Student: This site on beta-phosphoglucomutase from Chlamydiota is mostly helical, with hydrophobic side chains lying among polar and charged ones. How can a nanobody cover the first kind without paying too much to strip water from the others?

The target is: MEWIDRFDFFLFDLDGLLVNTEHIHFQAYKNMCYRRGCILDCSFQDFCNIAHATEDGLKLYIYSKFPNLYQKEPRWEVLYKEKNNLYFELLKSSKIELMKGAYDLLKILNEKNKNSCVVTNSLKEQTDLIKGNIPILKVISHWITREDYIKPKPNPEGYFTAIKLYSKKGDKIIGFEDTIKGLKALINTSALCVLISPSNYPPLNVILPREVFHFESLEDIKDSFFNIIT

The starting nanobody is: QVQLVESGGGLVQAGGSLRLSCVVSGSVSSLDIAGWYRQAPGKQRELVAAIFGDGDPNYVDSVKGRFTISKDNAKKTVYLQMNSLKPEDTADYFCNLLEIGGLGIEVWGQGTQVTVSS

A model of the two together, with the target as the first chain:
């Protein structure tokens, strides 16, 4: 993959980009709602669309769906902590798989000694468990987890933190995201932006402040990408 | 840039009615989830009513049967019809919009005051 040689620093999202964990997040939210007497009956696709759109998308959706839940517990941080505890328990018992093309990309980055960083809204204990289950993730040089910054995606703070701490002046930076929320965070940096998502999500004909490259999977990034970026 | 502007608040006697309007300005592709919240002095902001993209409404129990949320997609406007108003409905009322499609939009209005006198 010759396009890799054009870059010095590689930025990655975790959930839905490197690891196939979105369904585990969905089950954690369903379990949290259920323990509160609420049946979260949206489809997995609807869940993902809501979760990926904005910072508070799931909060606003769940409270709008269950107004009496809001009245009983208006502090979303309490519910979010309950969801995270349930998510952590589900991770212990779940088979966690890499997204398509992630293994080969990480293997090549390691062979080429490329500098890399994960920037994730996930907690350190969650990422440590995932790395323990998927050893190739340990080749990623640096990890910025939810504890390392104040404002989560779509705010660019996490990506700015990674660049400030781990890049060198003049580095050519590329970043990979699977969601509009994450893309909004990344596009405010100097990184070349790559969106990895199904072709029908999202519509990329909207006006963006900078060019964004779109592929359906990490394995689809081939020599044709090299020709576009030269 | 998307902005929400609420209007229609004011002073009304108990048992009266008000209609709040929330006008959405700027580029938005859909009104996927819109809601009305209220905040009484010294209290936390609370959800009152929400309406989904297909027009499906949800209400807190305290306003069911008295309040009606609706929208006009052509005018990019969300309404709250408040009937049989009670002094305990006195609050600042805030509109909120979540657009899931497109680039994703999550925005709050600045609010409109409703005062219900006995």
């Amino acid at each position: 993959m010759e396009w890799i040689d054009r870059f010095d620093f590689f930025l990655f999202d975790l959930d839905g980009l490197l690891v196939n964990t979105e369904h585990i997040h969905f089950q954690a939210y369903k379990n949290m709602c259920y323990r509160r007497g609420c049946i979260l009956d949206c489809s997995f696709q609807d869940f993902c669309n809501i979760a990926h759109a904005t910072e508070d998308g799931l909060k606003l959706y769940i409270y709008s769906k269950f107004p009496n839940l809001y009245q009983k517990e208006p502090r979303w941080e309490v519910l979010y902590k309950e969801k995270n505890n349930l998510y952590f328990e589900l991770l212990k018992s779940s088979k966690i798989e890499l997204m398509k093309g992630a293994y080969d990309l990480l293997k090549i980055l390691n062979e080429k000694n490329k500098n890399s960083c994960v920037v994730t809204n996930s907690l350190k204990e969650q990422t440590d468990l995932i790395k323990g289950n998927i050893p190739i993730l340990k080749v990623i040089s640096h990890w910025i987890t939810r504890e390392d910054y104040i404002k989560p995606k779509p705010n660019p703070e996490g990506y700015f933190t990674a660049i400030k701490l781990y890049s060198k002046k003049g580095d050519k930076i590329i970043g990979f995201e699977d969601t509009i929320k994450g893309l909004k965070a990344l596009i405010n940096t100097s990184a070349l932006c790559v969106l990895i998502s199904p072709s029908n999500y999202p519509p990329l004909n909207v006006i963006l402040p900078r060019e964004v490259f779109h592929f359906e999977s990490l394995e689809d990034i081939k020599d044709s990408f090299f020709n576009i970026i030269t | 840039q998307v902005q929400l502007v609420e209007s229609g608040g004011g002073l009304v006697q108990a048992g009266g009615s008000l209609r709040l309007s929330c006008v959405v300005s700027g580029s938005v592709s859909s009104l996927d989830i819109a809601g009305w919240y209220r905040q009484a002095p010294g209290k936390q902001r609370e959800l009152v009513a929400a309406i989904f993209g297909d027009g499906d409404p949800n209400y807190v129990d305290s306003v069911k049967g008295r309040f009606t949320i609706s929208k006009d997609n052509a005018k990019k406007t969300v309404y709250l019809q408040m009937n049989s108003l009670k002094p305990e409905d006195t609050a600042d009322y805030f509109c909120n919009l979540l657009e899931i499609g497109g680039l994703g939009i999550e925005v709050w209005g600045q609010g409109t005051q409703v005062t219900v006198s006995s």

Tutor: All structures and binding effects here come from computer modelling, not measurement. Numbering is sequential along each chain, with no antibody scheme.

Student: What does p.Leu103Asn do in the binder's CDR3?

Tutor: Leu103 rests against target Val206 and has a backbone hydrogen bond to target Lys184. Predicted affinity is lower. No reliable pose emerges, but losing hydrophobic contact is a plausible cause.

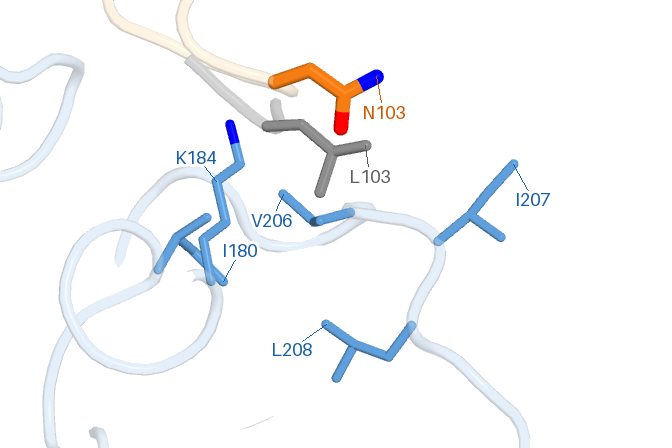
The p.Leu103Asn site, with the old side chain gray, the new one orange, and target residues including Lys184 and Val206 blue. Here and below, any dashes link polar atoms that lie close in one sampled model; only those that persist from model to model count as bonds in the text.

Student: And p.Glu99Asp, again on the starting sequence?

Tutor: Glu99 only grazes target Ala53. Shortening it lowers predicted affinity and leaves the pose uncertain, which so faint a contact doesn't explain.

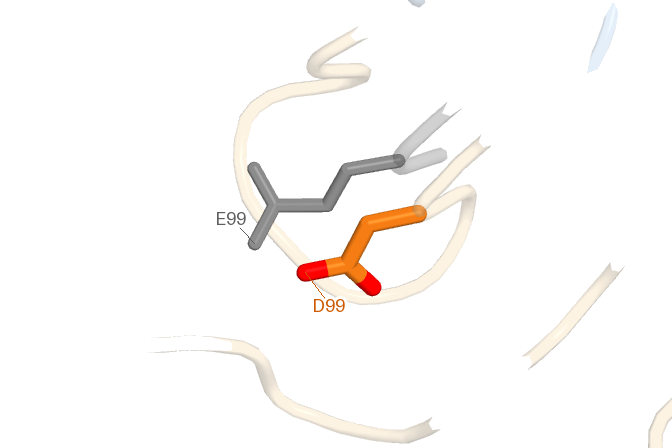
The p.Glu99Asp site, with no target residue near enough to draw.

Student: What about p.Gly53Ser, p.Ile105Arg and p.Glu106Ile together?

Tutor: Gly53 has no lasting contact, and Ile105 brushes target Thr54. Glu106 hydrogen-bonds to that threonine and packs against it and target Leu60, close to the target's negative Asp56. Predicted affinity is higher, so this becomes the working design. Ile106 lies against all three target residues, and binder Ile33 also reaches Leu60, while Ser53 and Arg105 add no contacts. Relief of charge repulsion may contribute.

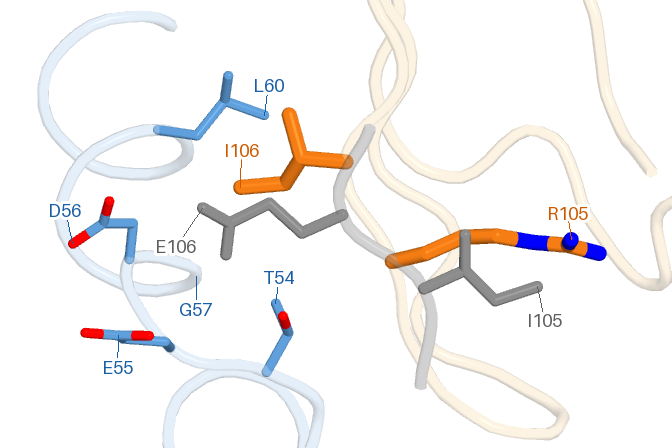
Replacements p.Glu106Ile and p.Ile105Arg beside target Thr54, Asp56 and Leu60.

Student: Suppose it then takes p.Tyr59Phe, p.Leu98Arg and p.Gly104Asp?

Tutor: Tyr59 skims target Pro67, Leu98 packs against target Leu60, and Gly104 lightly touches target Ala53, Thr54 and Lys184. Predicted affinity is far lower, with no dependable pose. Burying the new charges could be costly.

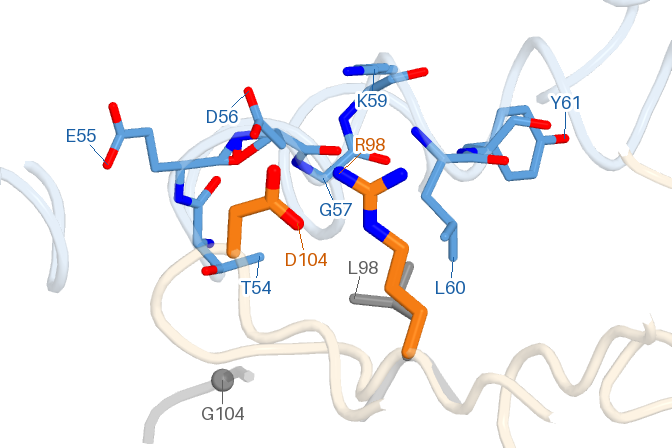
Replacements p.Leu98Arg and p.Gly104Asp, overlaid on the earlier pose near target Thr54, Asp56 and Leu60.

Student: How about p.Asn96Leu with p.Ile100Asp?

Tutor: Asn96 just reaches target Leu60, while Ile100 sits against target Asn49. This pair has much lower predicted affinity. Its placement is unclear, though aspartate may resist leaving water to sit where isoleucine does.

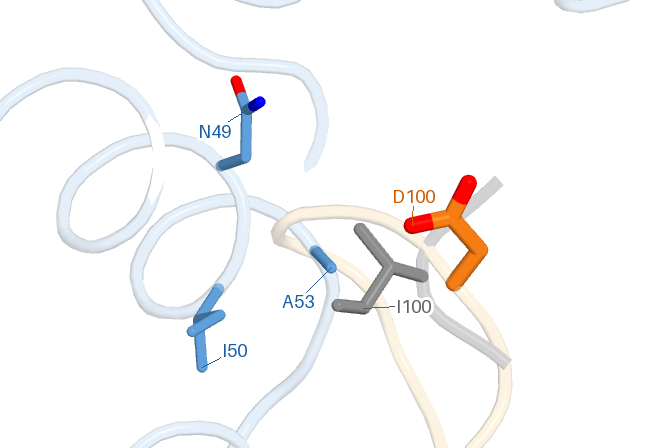
Replacement p.Ile100Asp, overlaid on the earlier pose near target Asn49, Ile50 and Ala53.

Student: What follows from p.Ile33Val and p.Leu103Tyr?

Tutor: Ile33, in CDR1, contacts target Leu60 and Tyr61; Leu103 meets target Lys184 and Val206. Predicted affinity is higher, and both replacements join the working design. Val33 keeps the Tyr61 contact. Tyr103 forms a backbone-to-backbone hydrogen bond with target Ala53 and packs against target Ile180, Tyr201, Pro202 and Pro203, a patch that probably suits a broad ring.

Elsewhere, binder Tyr37 meets target Leu60, while binder Asn58 and Asp61 gain hydrogen bonds to target Ser64 and Gln71. Binder Arg45 loses its bond to target Tyr70, and binder Leu98 and Ile100 stop packing against target Leu60 and Asn49, respectively. Neither replacement can take sole credit.

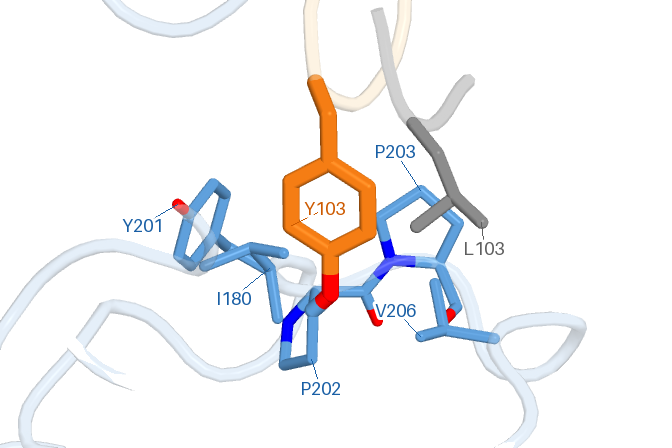
Replacement p.Leu103Tyr near target Ile180, Tyr201 and Pro203, with the old binder overlaid on the new pose.

Student: And adding p.Asn58Gln, p.Gly104Asn and p.Ile106Lys?

Tutor: Asn58, in CDR2, bonds to the backbone of target Ser64 and rests on target Pro67. Gly104 grazes target Asn49 and Ala53; Ile106 contacts target Asp56 and Leu60. Predicted affinity falls sharply, and the pose is unresolved. A longer amide might misplace the hydrogen bond, and lysine might pack poorly despite the nearby negative charge.

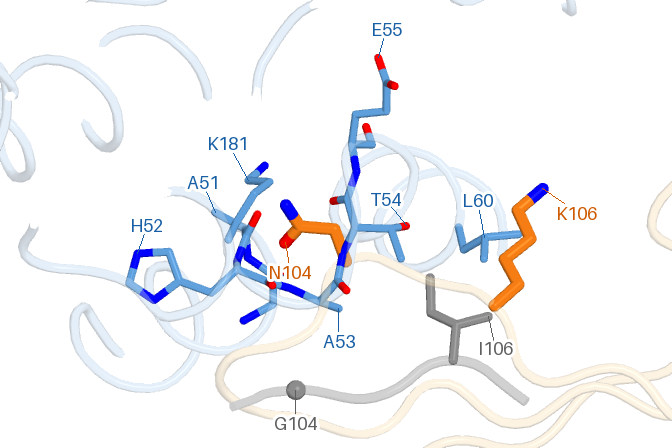
Replacements p.Ile106Lys and p.Gly104Asn, overlaid on the earlier pose near target Ile50, Ala53 and Leu60.

Student: What of two threonines, p.Gly104Thr and p.Ile106Thr?

Tutor: Again the glycine borders target Asn49 and Ala53, and the isoleucine covers target Asp56 and Leu60. The result is far lower predicted affinity, without a trustworthy pose. Threonine could crowd the first position and offer too little hydrophobic surface at the second.

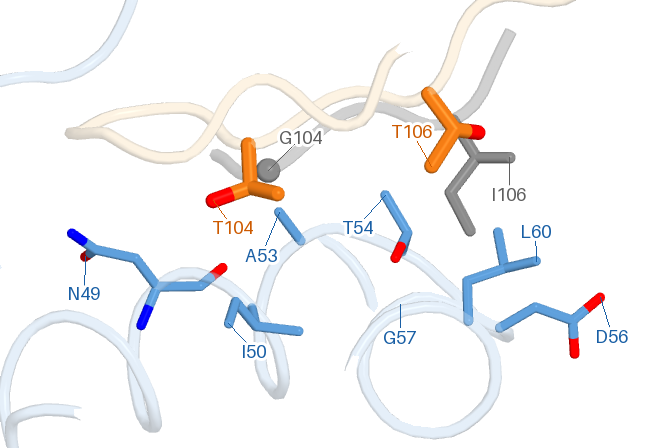
Replacements p.Ile106Thr and p.Gly104Thr with target Asn49, Ala53, Asp56 and Leu60.

Student: And if p.Ile106Thr comes with p.Ile100His?

Tutor: Ile106 is still on target Asp56 and Leu60. Ile100 now packs against target Asp46, Ile50 and Tyr61, with a backbone hydrogen bond to target Asn49. Predicted affinity is much lower. No clear pose results, but making two aliphatic contacts more polar may weaken the packing.

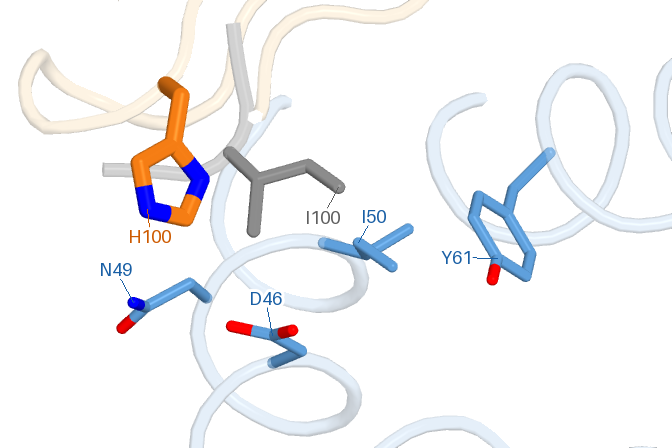
Replacement p.Ile100His, overlaid on the earlier pose among target Asp46, Asn49, Ile50 and Tyr61.

Student: How do p.Asn58Val, p.Gly102Ser and p.Gly104Pro fare?

Tutor: Asn58 engages target Ser64 and Pro67; both glycines brush target Asn49, and Gly104 also target Ala53. There is a large drop in predicted affinity, with no settled pose. Valine cannot make asparagine's side-chain hydrogen bond, and proline restricts the backbone; either might matter.

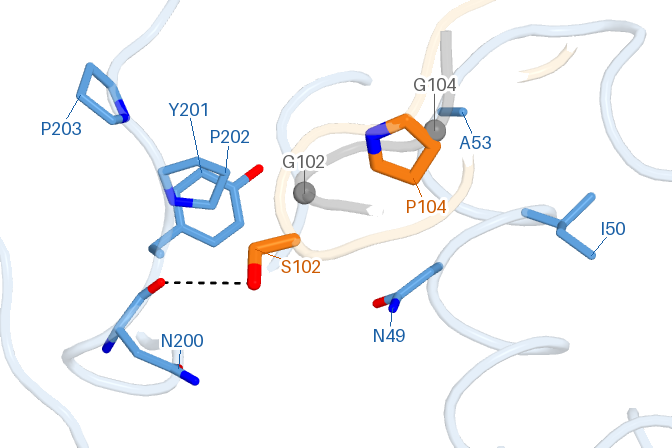
Replacements p.Gly104Pro and p.Gly102Ser near target Asn49, Ala53 and Pro203.

Student: What about p.Phe52Leu, p.Tyr103Leu and p.Arg105Ile?

Tutor: Phe52, in CDR2, spans target Tyr61, Ser64 and Lys65. Tyr103 covers the target's Ile180 patch and bonds to its Ala53, which Arg105 skims. Predicted affinity is lower. Leu52 misses target Ser64, Leu103 only grazes target Ala53 and Val206, and Ile105 has no stable partner. Binder Tyr37 loses target Leu60, and binder Ile100 loses target Asp46. The two rings probably give coverage that leucines cannot.

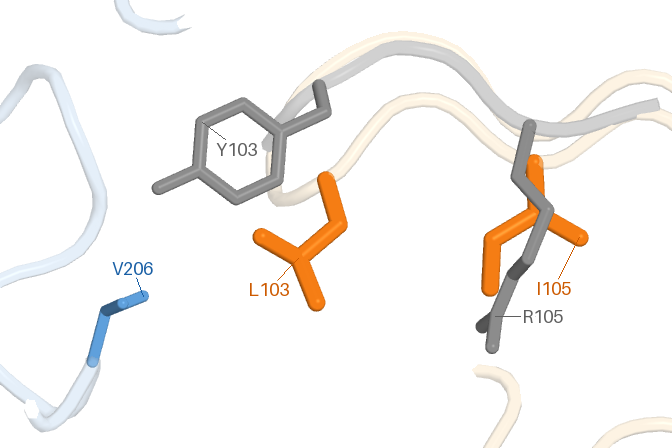
Replacements p.Tyr103Leu and p.Arg105Ile with target Val206, the old binder overlaid on the new pose.

Student: What does p.Ile106Glu do alone?

Tutor: It replaces the side chain lying on target Asp56 and Leu60, and predicted affinity comes out lower. Glu106 regains its hydrogen bond to target Thr54 and still meets Leu60, but puts a negative charge beside Asp56. Repulsion and desolvation apparently outweigh that bond. Here the preference for isoleucine is isolated.

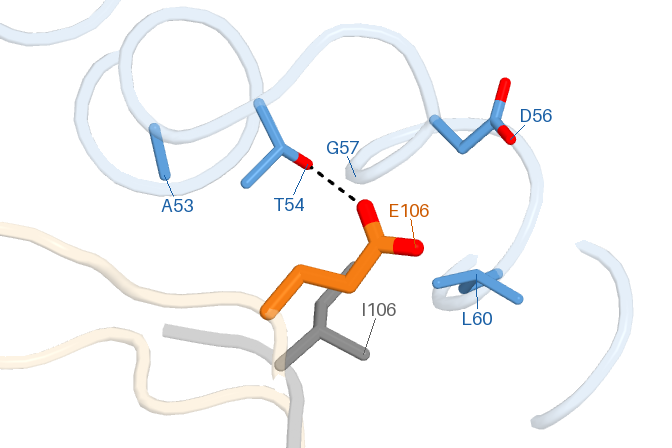
Replacement p.Ile106Glu beside target Thr54, Asp56 and Leu60.

Student: And p.Leu98Arg with p.Gly104Glu?

Tutor: In the working design, Leu98 leans on target Tyr61, and Gly104 skims target Asn49 and Ala53. Predicted affinity is far lower and the pose uncertain. Burying charge may again be the cost, though the two positions' effects can't be separated.

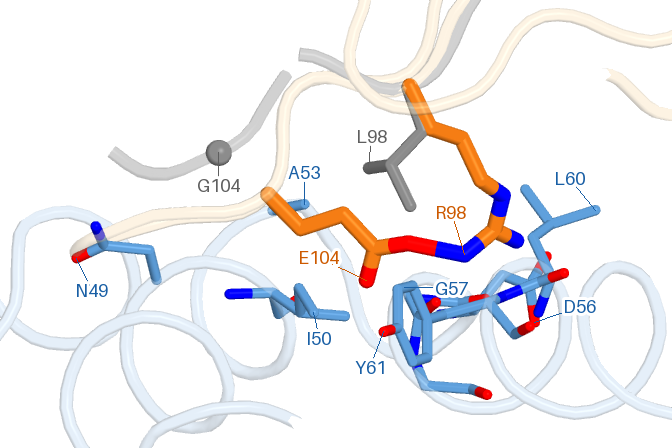
Replacements p.Leu98Arg and p.Gly104Glu, overlaid on the earlier pose near target Ile50, Ala53 and Tyr61.

Student: How does CDR2 respond to p.Phe52Trp and p.Asn58Tyr?

Tutor: Phe52 lies across target Tyr61, Ser64 and Lys65, while Asn58 bonds to that serine's backbone and touches target Pro67. Predicted affinity is much lower, with no convincing placement. Larger rings may not fit, and the asparagine's bond is presumably lost.

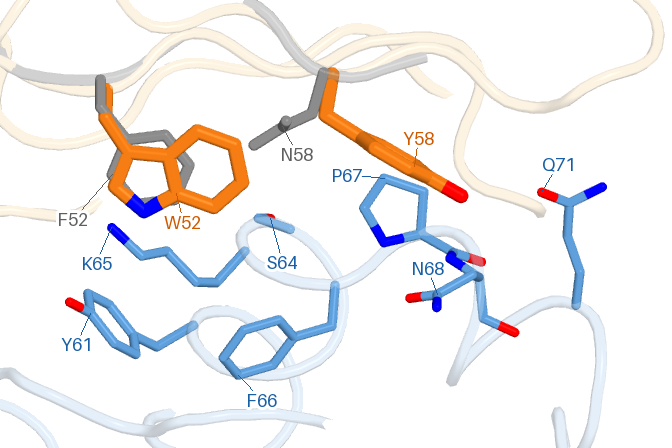
Replacements p.Phe52Trp and p.Asn58Tyr, overlaid on the earlier pose near target Tyr61, Ser64 and Pro67.

Student: What happens with p.Val33His, p.Gly102Ser and p.Gly104Val?

Tutor: Val33 contacts target Tyr61, and the glycines lie lightly against the target around Asn49. Predicted affinity drops steeply. With no reliable pose, I can only suggest that histidine disturbs the packing or that the added side chains strain CDR3.

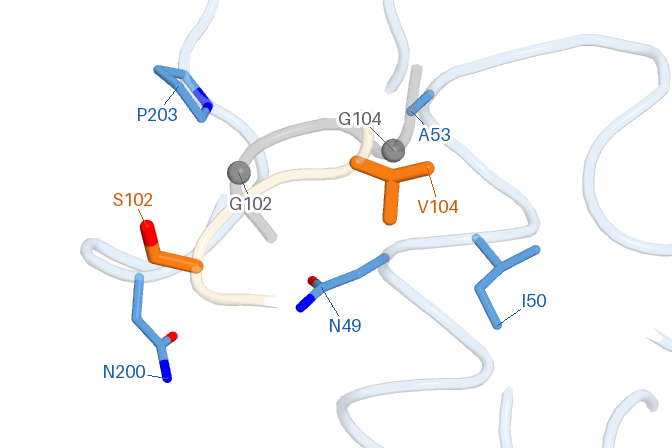
Replacements p.Gly104Val and p.Gly102Ser near target Asn49, Ile50 and Ala53.

Student: And p.Gly104Ala by itself?

Tutor: Gly104 makes only glancing contact with target Asn49 and Ala53. With alanine, predicted affinity is higher, and the working design keeps it. Ala104 packs against target Ile50. Binder Leu47 gains a backbone hydrogen bond to target Tyr70 and binder Ile106 reaches target Gly57, while binder Tyr103 leaves target Pro202. A methyl group seems to fill a small gap. Larger residues may overfill it, but they all come with other replacements, so that remains an inference.

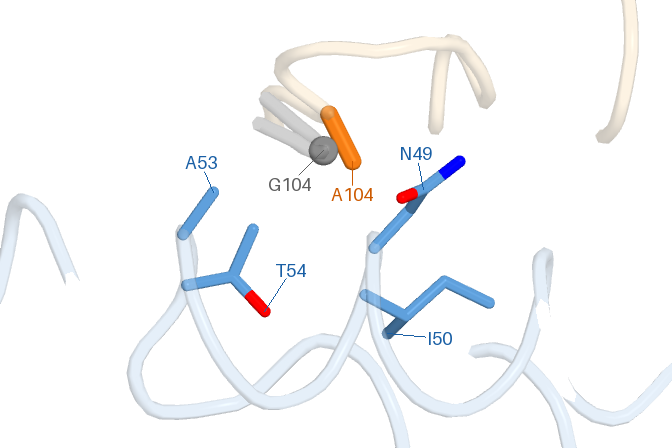
Replacement p.Gly104Ala among target Asn49, Ile50, Ala53 and Thr54.

Student: What about p.Asp56Glu in the binder's CDR2?

Tutor: The binder's Asp56 has no persistent target contact. Predicted affinity is essentially unchanged, probably because Glu56 has none either. The working design keeps aspartate.

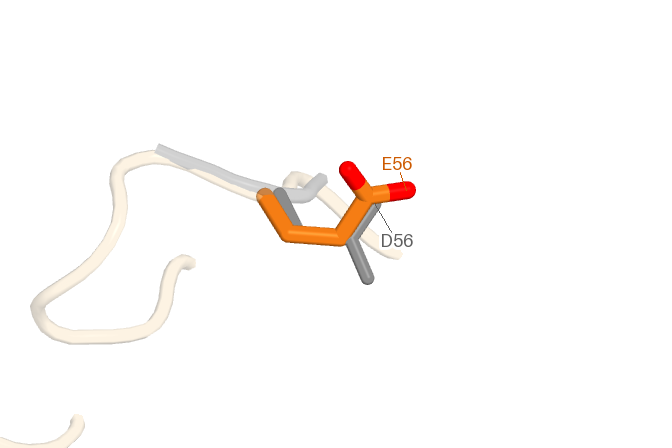
The p.Asp56Glu site, with no target residue near enough to draw.

Student: Which design comes out best overall?

Tutor: The one carrying p.Ile33Val, p.Gly53Ser, p.Leu103Tyr, p.Gly104Ala, p.Ile105Arg and p.Glu106Ile. Its interface is confidently modelled, and its predicted affinity is far higher than the starting nanobody's.

Its sequence is: QVQLVESGGGLVQAGGSLRLSCVVSGSVSSLDVAGWYRQAPGKQRELVAAIFSDGDPNYVDSVKGRFTISKDNAKKTVYLQMNSLKPEDTADYFCNLLEIGGYARIVWGQGTQVTVSS

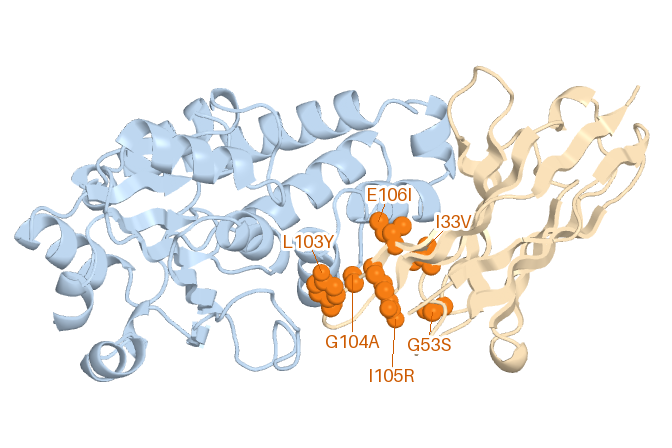
The whole final complex, with the target pale blue, the binder pale orange and side chains differing from the start as orange spheres.

Student: So what does this target want from a binder?

Tutor: The predictions favor a largely hydrophobic CDR3 face: Leu98 on target Tyr61, Ile100 on target Asp46, Ile50 and Tyr61, a small Ala104 on target Ile50, and an uncharged Ile106 beside target Asp56 and Leu60. They also favor aromatic Tyr103, which ends up against target Ala53 and Ile180, hydrogen-bonded to target Lys184. The choices at 104 and 106 have the clearest support, from single replacements.

Outside CDR3, they favor keeping Val33 and Phe52 on target Tyr61, and Asn58 bonded to the backbone of target Ser64. Binder Ala50 also meets that serine, while framework Leu47, Val60 and Asp61 together cover target Pro67, Tyr70 and Gln71.

They disfavor glutamate at binder position 106, asparagine at 103 and aspartate at 99. Less certainly, since the evidence comes from combined replacements, they argue against polar or charged residues at 98, 100 and 106, anything larger than alanine at 104, and replacing Phe52 or Asn58.